Designing a minibinder against an alpha/beta hydrolase from Eubacteriales

The starting design is a 67-residue minibinder that lays one of its strands alongside a strand of the target, an alpha/beta hydrolase family protein from Eubacteriales. All structures and changes in binding described here come from a computational model that assesses predicted interfaces, and none is measured.

Target sequence: MKTTNVFKSQKGKEDILKYYDFMVNQCSFSYERININTRYGNTHIIASGDKNNPLIILLHGSGMNSVMWIKDMEKYSKNYRVYAVDILGEPGRSAENQLPLKGDFYALWLKDVFNSLSIEKASLIGISLGAWLSVKFAVSYPENLDKLVLISPSGIGPQKASFLIKALFYKIFGEKGMDRLCYKVNGNS

Starting design: PNMRAYLMPDGLIIVIDLTGDVDEVKKSVKKLLEIMEDFDGFNDPRKLFEELKENFDSEFYEDDDDD

Structure prediction before any mutation:
């Protein structure tokens, strides 16, 4: 999966990160910022929710950053400990070190994140690039995951993802699952 | 089944429960990764949805968004 250019210029970087910080600082809910070192670079994380709650990790799409999750974090953090992670090499506040998509590099990176946060088990929600990385992690470390949720691993724009994520929360965690929003198509094999 | 797939007008959602037998879970996610890596229709949610139906005995749902 090809990532977008991280930043086209120093001014572009400054503008994006200024907007990033502005949006995070406007959060109406309690949050913290965490920076951790991984074998592949510093990783910036926005965290919210009670540390004793079940854990959710959010991985954004290509060309995005954790700002896309802010409204979802407000909702999820009521019942979960939520970590929105800036993916290495994407236009967020993690290191600009873009790893090869082939191989285990991003899985090893995310394992370092799990270890640094002392996570034994979490649910992982990823969109587009984040969905791809989530599958790569699940192949290497299935024992560290409760549920895996892949949003548009093929071909959806980031702007529509927030609507799908809202509906998805009910699929995973509510009795108003997607079964009520969609009819079942039996996948006979 | 430990997987559910939902084909929405705007994209595909796949939910996988990984709390079962680790060996079976690992086989399933490896198969999914192979499909995603070998399948050059990454930008075609319908095509991926149909490929999953051919390879997994799981639950598959479609949203009819004509409303």
């Amino acid at each position: 999966m090809k990532t977008t250019n991280v930043f086209k210029s120093q001014k572009g970087k400054e503008d994006i990160l200024k907007y990033y910080d502005f949006m995070v600082n406007q959060c109406s809910f309690s949050y913290e910022r965490i920076n951790i070192n991984t074998r592949y670079g510093n990783t910036h994380i926005i965290a919210s929710g009670d540390k004793n709650n079940p854990l959710i990790i959010l991985l954004h799409g290509s060309g995005m950053n954790s700002v896309m999750w802010i409204k979802d974090m407000e909702k999820y953090s009521k019942n979960y400990r939520v970590y929105a992670v800036d993916i290495l090499g994407e236009p967020g506040r993690s290191a600009e070190n873009q790893l090869p998509l082939k191989g285990d590099f991003y899985a090893l990176w995310l394992k370092d994140v799990f270890n640094s946060l002392s996570i034994e088990k979490a649910s992982l929600i990823g969109i587009s690039l984040g969905a791809w990385l989530s599958v790569k992690f699940a192949v290497s470390y299935p024992e560290n995951l409760d549920k895996l949720v892949l949003i548009s691993p093929s071909g959806i724009g980031p702007q529509k993802a927030s609507f799908l994520i809202k509906a998805l929360f009910y699929k995973i965690f509510g009795e108003k699952g997607m079964d009520r929003l969609c009819y079942k198509v039996n996948g006979n094999s | 089944p430990n997987m559910r797939a939902y084909l929405m007008p705007d994209g595909l959602i796949i939910v996988i429960d990984l709390t079962g037998d680790v060996d079976e879970v690992k086989k399933s996610v490896k198969k999914l990764l192979e499909i995603m890596e070998d399948f050059d229709g990454f930008n075609d949610p319908r095509k991926l949805f149909e490929e999953l139906k051919e390879n997994f005995d799981s639950e598959f749902y479609e949203d009819d968004d004509d409303d």

Below, residues numbered above 100 are the target's and the rest are the binder's. In the binder's second strand, L12, I14 and I16 form backbone hydrogen bonds with S152, L150 and L148. On one side of this pairing, the first helix sets V29, L33 and M36 against the target's helical surface of W132, V135, A138 and V139. On the other, Y6, M8 and I13 meet a patch that includes L164, L168, K171 and M178. Salt bridges join D10 to K160, D17 to K147 and E37 to K136.

1. With Y6F, D57R and D63L, predicted affinity is about the same, and the starting design remains the running best. Without its hydroxyl, the first-strand ring at position 6 leaves K171 and M178 for L168. In the tail, D63 touches C182, whereas leucine only grazes that area. Neither residue at 57 has a lasting contact. One nonpolar contact seems to stand in for another.

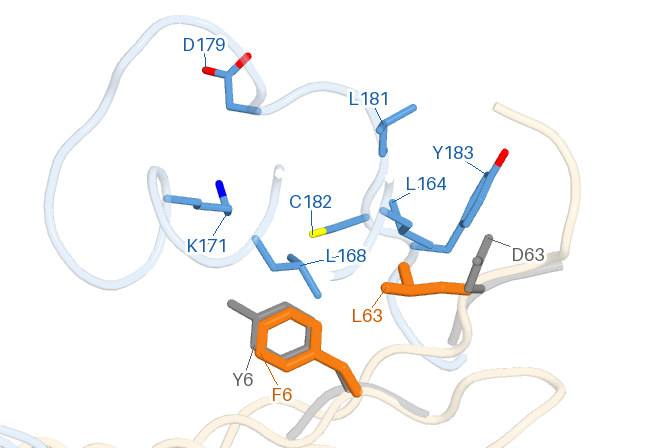
Y6F and D63L near the target's L168, K171 and C182, with old side chains gray, new ones orange and target residues blue. In every panel, a dashed line is a polar contact in that particular model; only those that persist from model to model count as bonds in the text.

2. L12Q and E59V make predicted affinity much lower, and the design is dropped. The model cannot place this binder reliably, so its new contacts are unknown. L12 bonds to S152 in the paired strand, while E59 has no regular partner on the target. Glutamine could make the same backbone bond, so the cause may be a loss of nonpolar support for the strand, though E59V cannot be excluded.

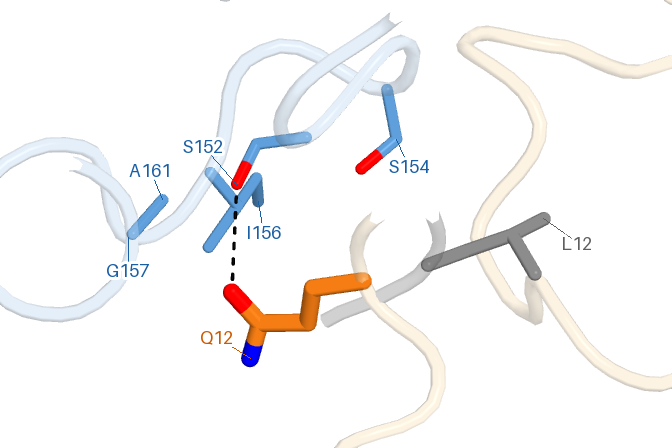
L12Q with the target's S152, S154 and I156.

3. Predicted affinity holds steady after T19H, V29F and D63I, leaving the running best as it is. The larger ring at helix position 29 keeps A138 and V139 and reaches L148, but L18 loses its own contact with L148, so the gain may be only an exchange. I63 adds M178 to its contact with C182, and H19 gives up a faint touch on D146.

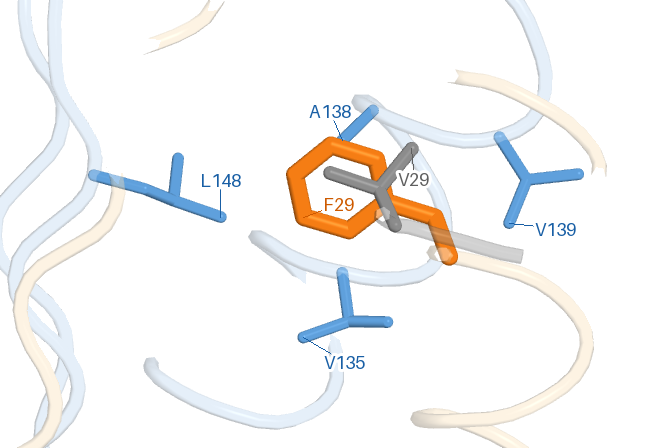
V29F among the target's V135, A138, V139 and L148.

4. The design carrying Y6M, D17I and D44S has a much lower predicted affinity and is discarded. M6 keeps M178 but moves from K171 toward L181 and C182. At the end of the paired strand, isoleucine removes the salt bridge from D17 to K147, and L18 also loses K147. Position 44 skims S154 as before. The lost charge pair and aromatic ring are both plausible causes, even though D17I also removes a like-charge approach to D146.

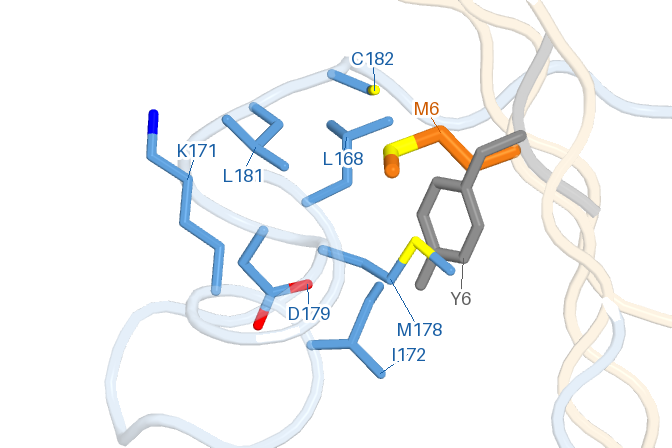
Y6M near the target's K171, M178, L181 and C182.

5. R4D, F60W and Y61M decrease predicted affinity, so they are not kept. Position 4 stays clear of the target, and the third-strand residues 60 and 61 lose only glancing contact with V185. Yet the binder shifts, parting Y6 from M178 and L18 from D146 and K147. The mutated residues' contacts explain little, and the effect may pass through the binder's own sheet.

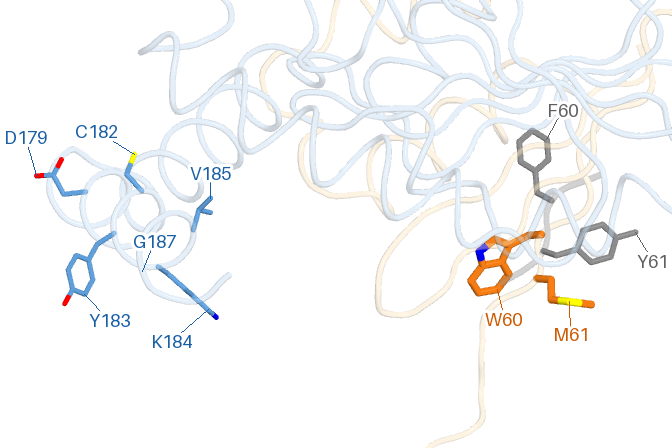
F60W and Y61M near the target's C182, Y183 and V185.

6. For F42K with D57T, predicted affinity is essentially unchanged, and the running best stands. F42, in the second helix, only brushes W132 and S154, and lysine still brushes S154. Position 57 remains out of contact. M36 gains P153 and L48 gains S154, while the bridge from D17 to K147 disappears. In this pose the ring at 42 seems to contribute little, and losing that bridge need not be costly.

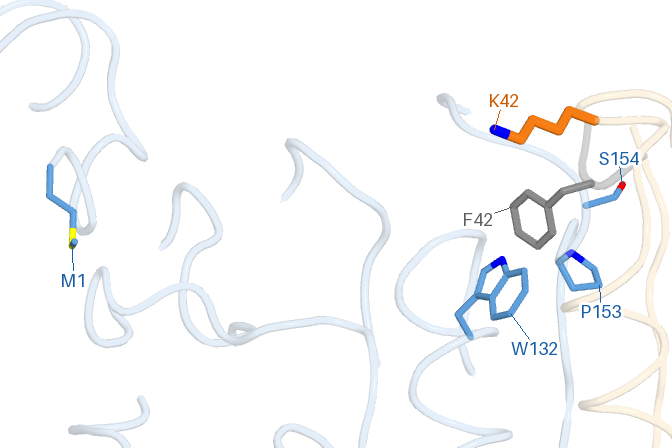
F42K beside the target's W132, P153 and S154.

7. D10E, I16N and S58G increase predicted affinity, and this design becomes the running best. In the loop before the paired strand, D10 forms a salt bridge with K160. The longer glutamate loses that bridge but lies against K160, F163 and L164. The binder shifts, and the backbones of P9, E10 and G11 all bond to S154. N16 keeps the backbone pairing with L148 and trades nonpolar contact for a side-chain hydrogen bond to that residue's backbone. Position 58 is out of contact throughout. Extending the hydrogen bonding into the loop is a likely benefit, but no single mutation can be credited.

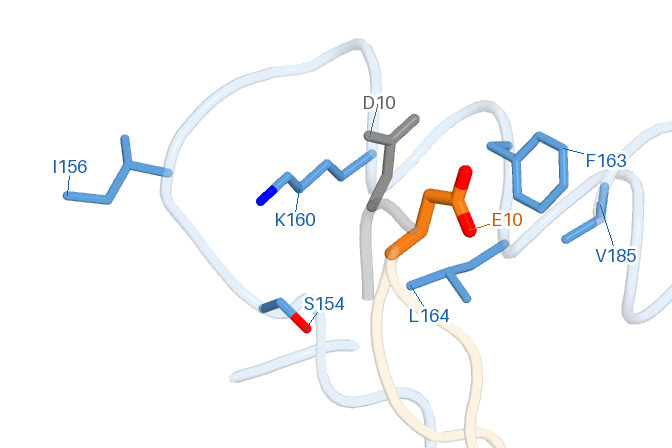
D10E with the target's S154, K160, F163 and L164.

8. Adding P45S and D65L leaves predicted affinity at about the same level, and neither is carried forward. P45, in the third helix, rests against S152 and S154, whereas serine forms a hydrogen bond to the backbone of S152. Position 65 stays away from the target. The new bond may be offset by losses, which include the bond from G11 to S154 and the contact of Y6 with K171.

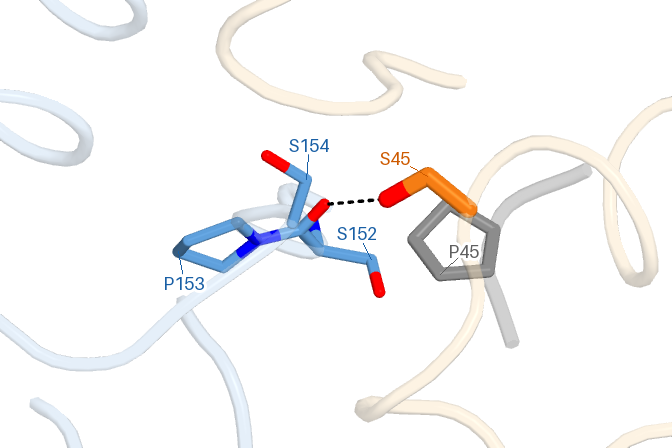
P45S next to the target's S152, P153 and S154.

9. Predicted affinity is higher with V22I and M36I, which give the new running best. Both lie in the first helix. V22 makes no lasting contact, but isoleucine, one carbon larger, reaches P142 and E143. I36 keeps W132 and gives up methionine's contact with V135. Nearby, F39 now settles against L101, S128 and L129, although K30 and L32 lose contacts. Added nonpolar burial at both ends of the helix probably outweighs these losses.

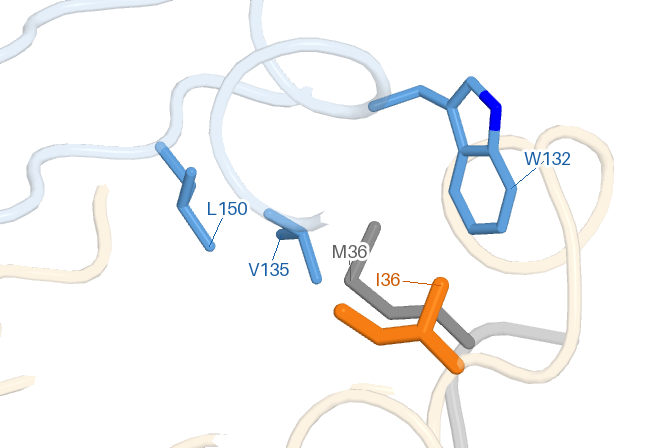
M36I with the target's W132, V135 and L150.

10. Together, P9M, L12I and I22P lower predicted affinity and are set aside. M9 loses proline's backbone bond to S154, and bonds from E10 and G11 to S154 go too. I12 preserves the pairing with S152. P22 no longer reaches P142 or E143. The design thus gives up contacts gained in both accepted steps, and either loss could explain the decrease.

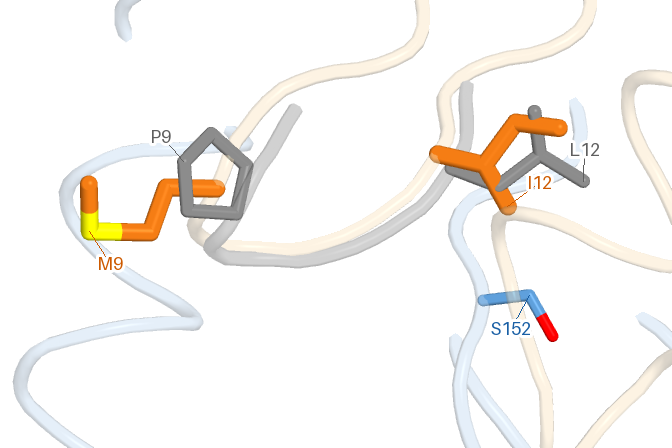
L12I and P9M, drawn with the target's S152.

11. After G11Q, I14M and D38L, predicted affinity decreases sharply, and the running best is retained. No dependable complex emerges to show new contacts. Beforehand, G11 bonds to S154, I14 pairs with and leans on L150, and D38 lies lightly against K102 and W132. Glycine may allow a backbone shape at the strand's start that glutamine disfavors, but the other mutations could also contribute.

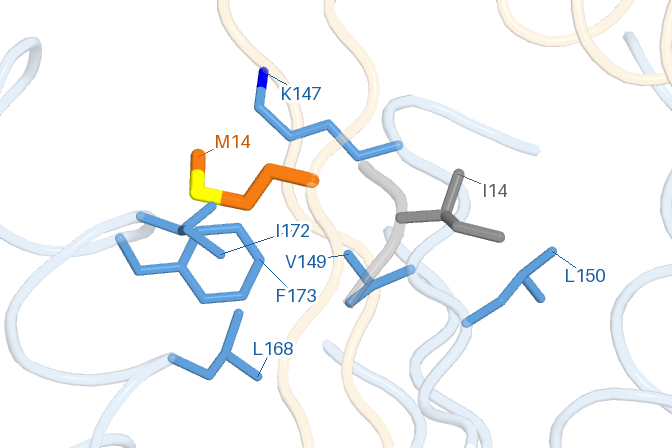
I14M laid onto the running best's pose, near the target's V149, L150 and L168.

12. I14L, V15T and D17L, all in the paired strand, give a lower predicted affinity and are not adopted. L14 keeps isoleucine's contacts with L150, and T15 touches I172 as well as V149. L17 abandons the salt bridge with K147 and lies against L148 and L150. The backbone bonds from N16 to L148 and from L18 to D146 vanish. A nonpolar residue at 17 may pull this end of the strand out of alignment, at a cost the new packing does not repay.

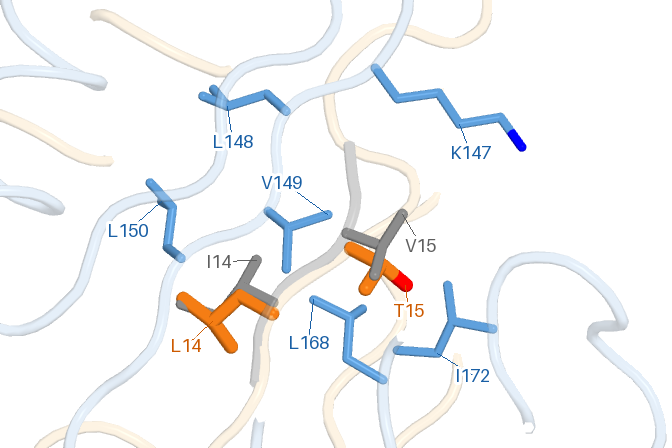
I14L and V15T near the target's V149, L150 and I172.

13. Predicted affinity is far lower for I14P, V15T and F42Y, and this design is also left behind. Its placement is too uncertain to read contacts from. Proline lacks the backbone NH used in strand pairing, so disruption of the link between position 14 and L150 is the likeliest cause. V15T makes the neighbor of V149 more polar. F42 by now nestles among A131, W132, L150 and S152, where an added hydroxyl might also fit poorly.

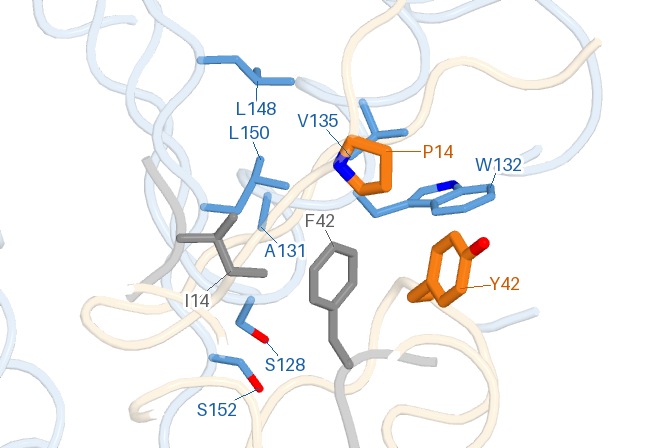
F42Y and I14P laid onto the running best's pose, with the target's A131, W132, L150 and S152.

14. M8Q, E10W and I13S bring a large decrease in predicted affinity, so the running best is unchanged. All three original residues touch L164, and none of the replacements does. Q8 only skims C182 and V185, W10 turns to V185, and the small S13 keeps L168 but loses I172. The binder shifts, and the loop's bonds to S154 are lost. Polar residues at 8 and 13 probably cover this greasy patch poorly, and tryptophan may be too bulky for the loop's former position.

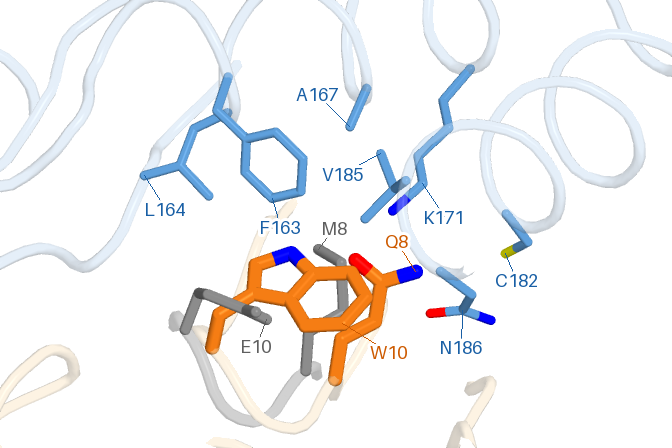
E10W and M8Q near the target's F163, L164, C182 and V185.

15. P9N with F42L makes no appreciable difference to predicted affinity and does not replace the running best. N9 keeps the backbone bond to S154, so proline is not required for it. The smaller L42 loses side-chain contact with L150 and S152 but retains A131, W132 and its backbone bond to S152. An aliphatic side chain appears adequate here.

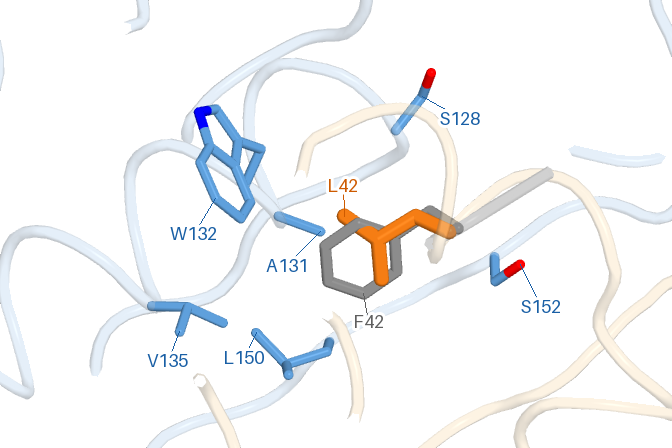
F42L among the target's A131, W132, L150 and S152.

The best design overall is design 9, which carries D10E, I16N, V22I, M36I and S58G. Its predicted affinity is much higher than that of the start, and its interface is modelled with confidence.

Final design: PNMRAYLMPEGLIIVNDLTGDIDEVKKSVKKLLEIIEDFDGFNDPRKLFEELKENFDGEFYEDDDDD

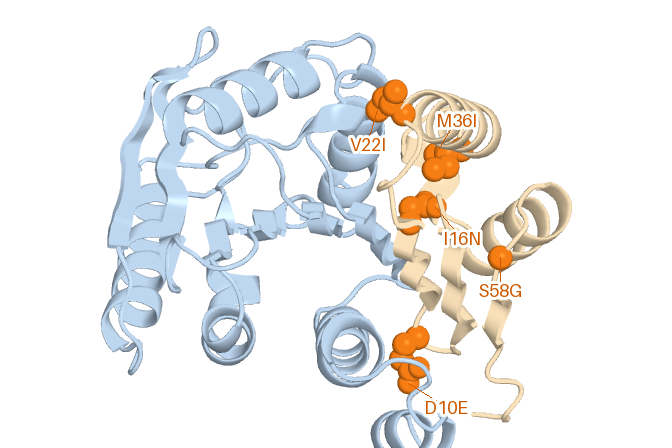
The final complex, with the target pale blue, the binder pale orange and side chains that differ from the start as orange spheres.

The predictions favor a binder that pairs along the target's exposed strand, with backbone bonds from positions 12, 14, 16 and 18 to S152, L150, L148 and D146, and from positions 9 to 11 to S154. The preferred design has glutamate at 10, glycine at 11, leucine at 12, isoleucine at 14, asparagine at 16 and aspartate at 17 facing K147. On one flank, the predictions favor nonpolar side chains at 8 and 13 over L164, L168 and I172. On the other, they favor aliphatic residues at 22, 29, 33 and 36 along the surface from W132 to E143, with phenylalanine at 39 and phenylalanine or leucine at 42. Mutations at 57, 63 and 65 appear to matter little. Because mutations always come in groups, the cautions are inferences: avoid proline at 14 or 22, polar residues at 8, 12 or 13, large side chains at 10 or 11, and nonpolar replacements at 17.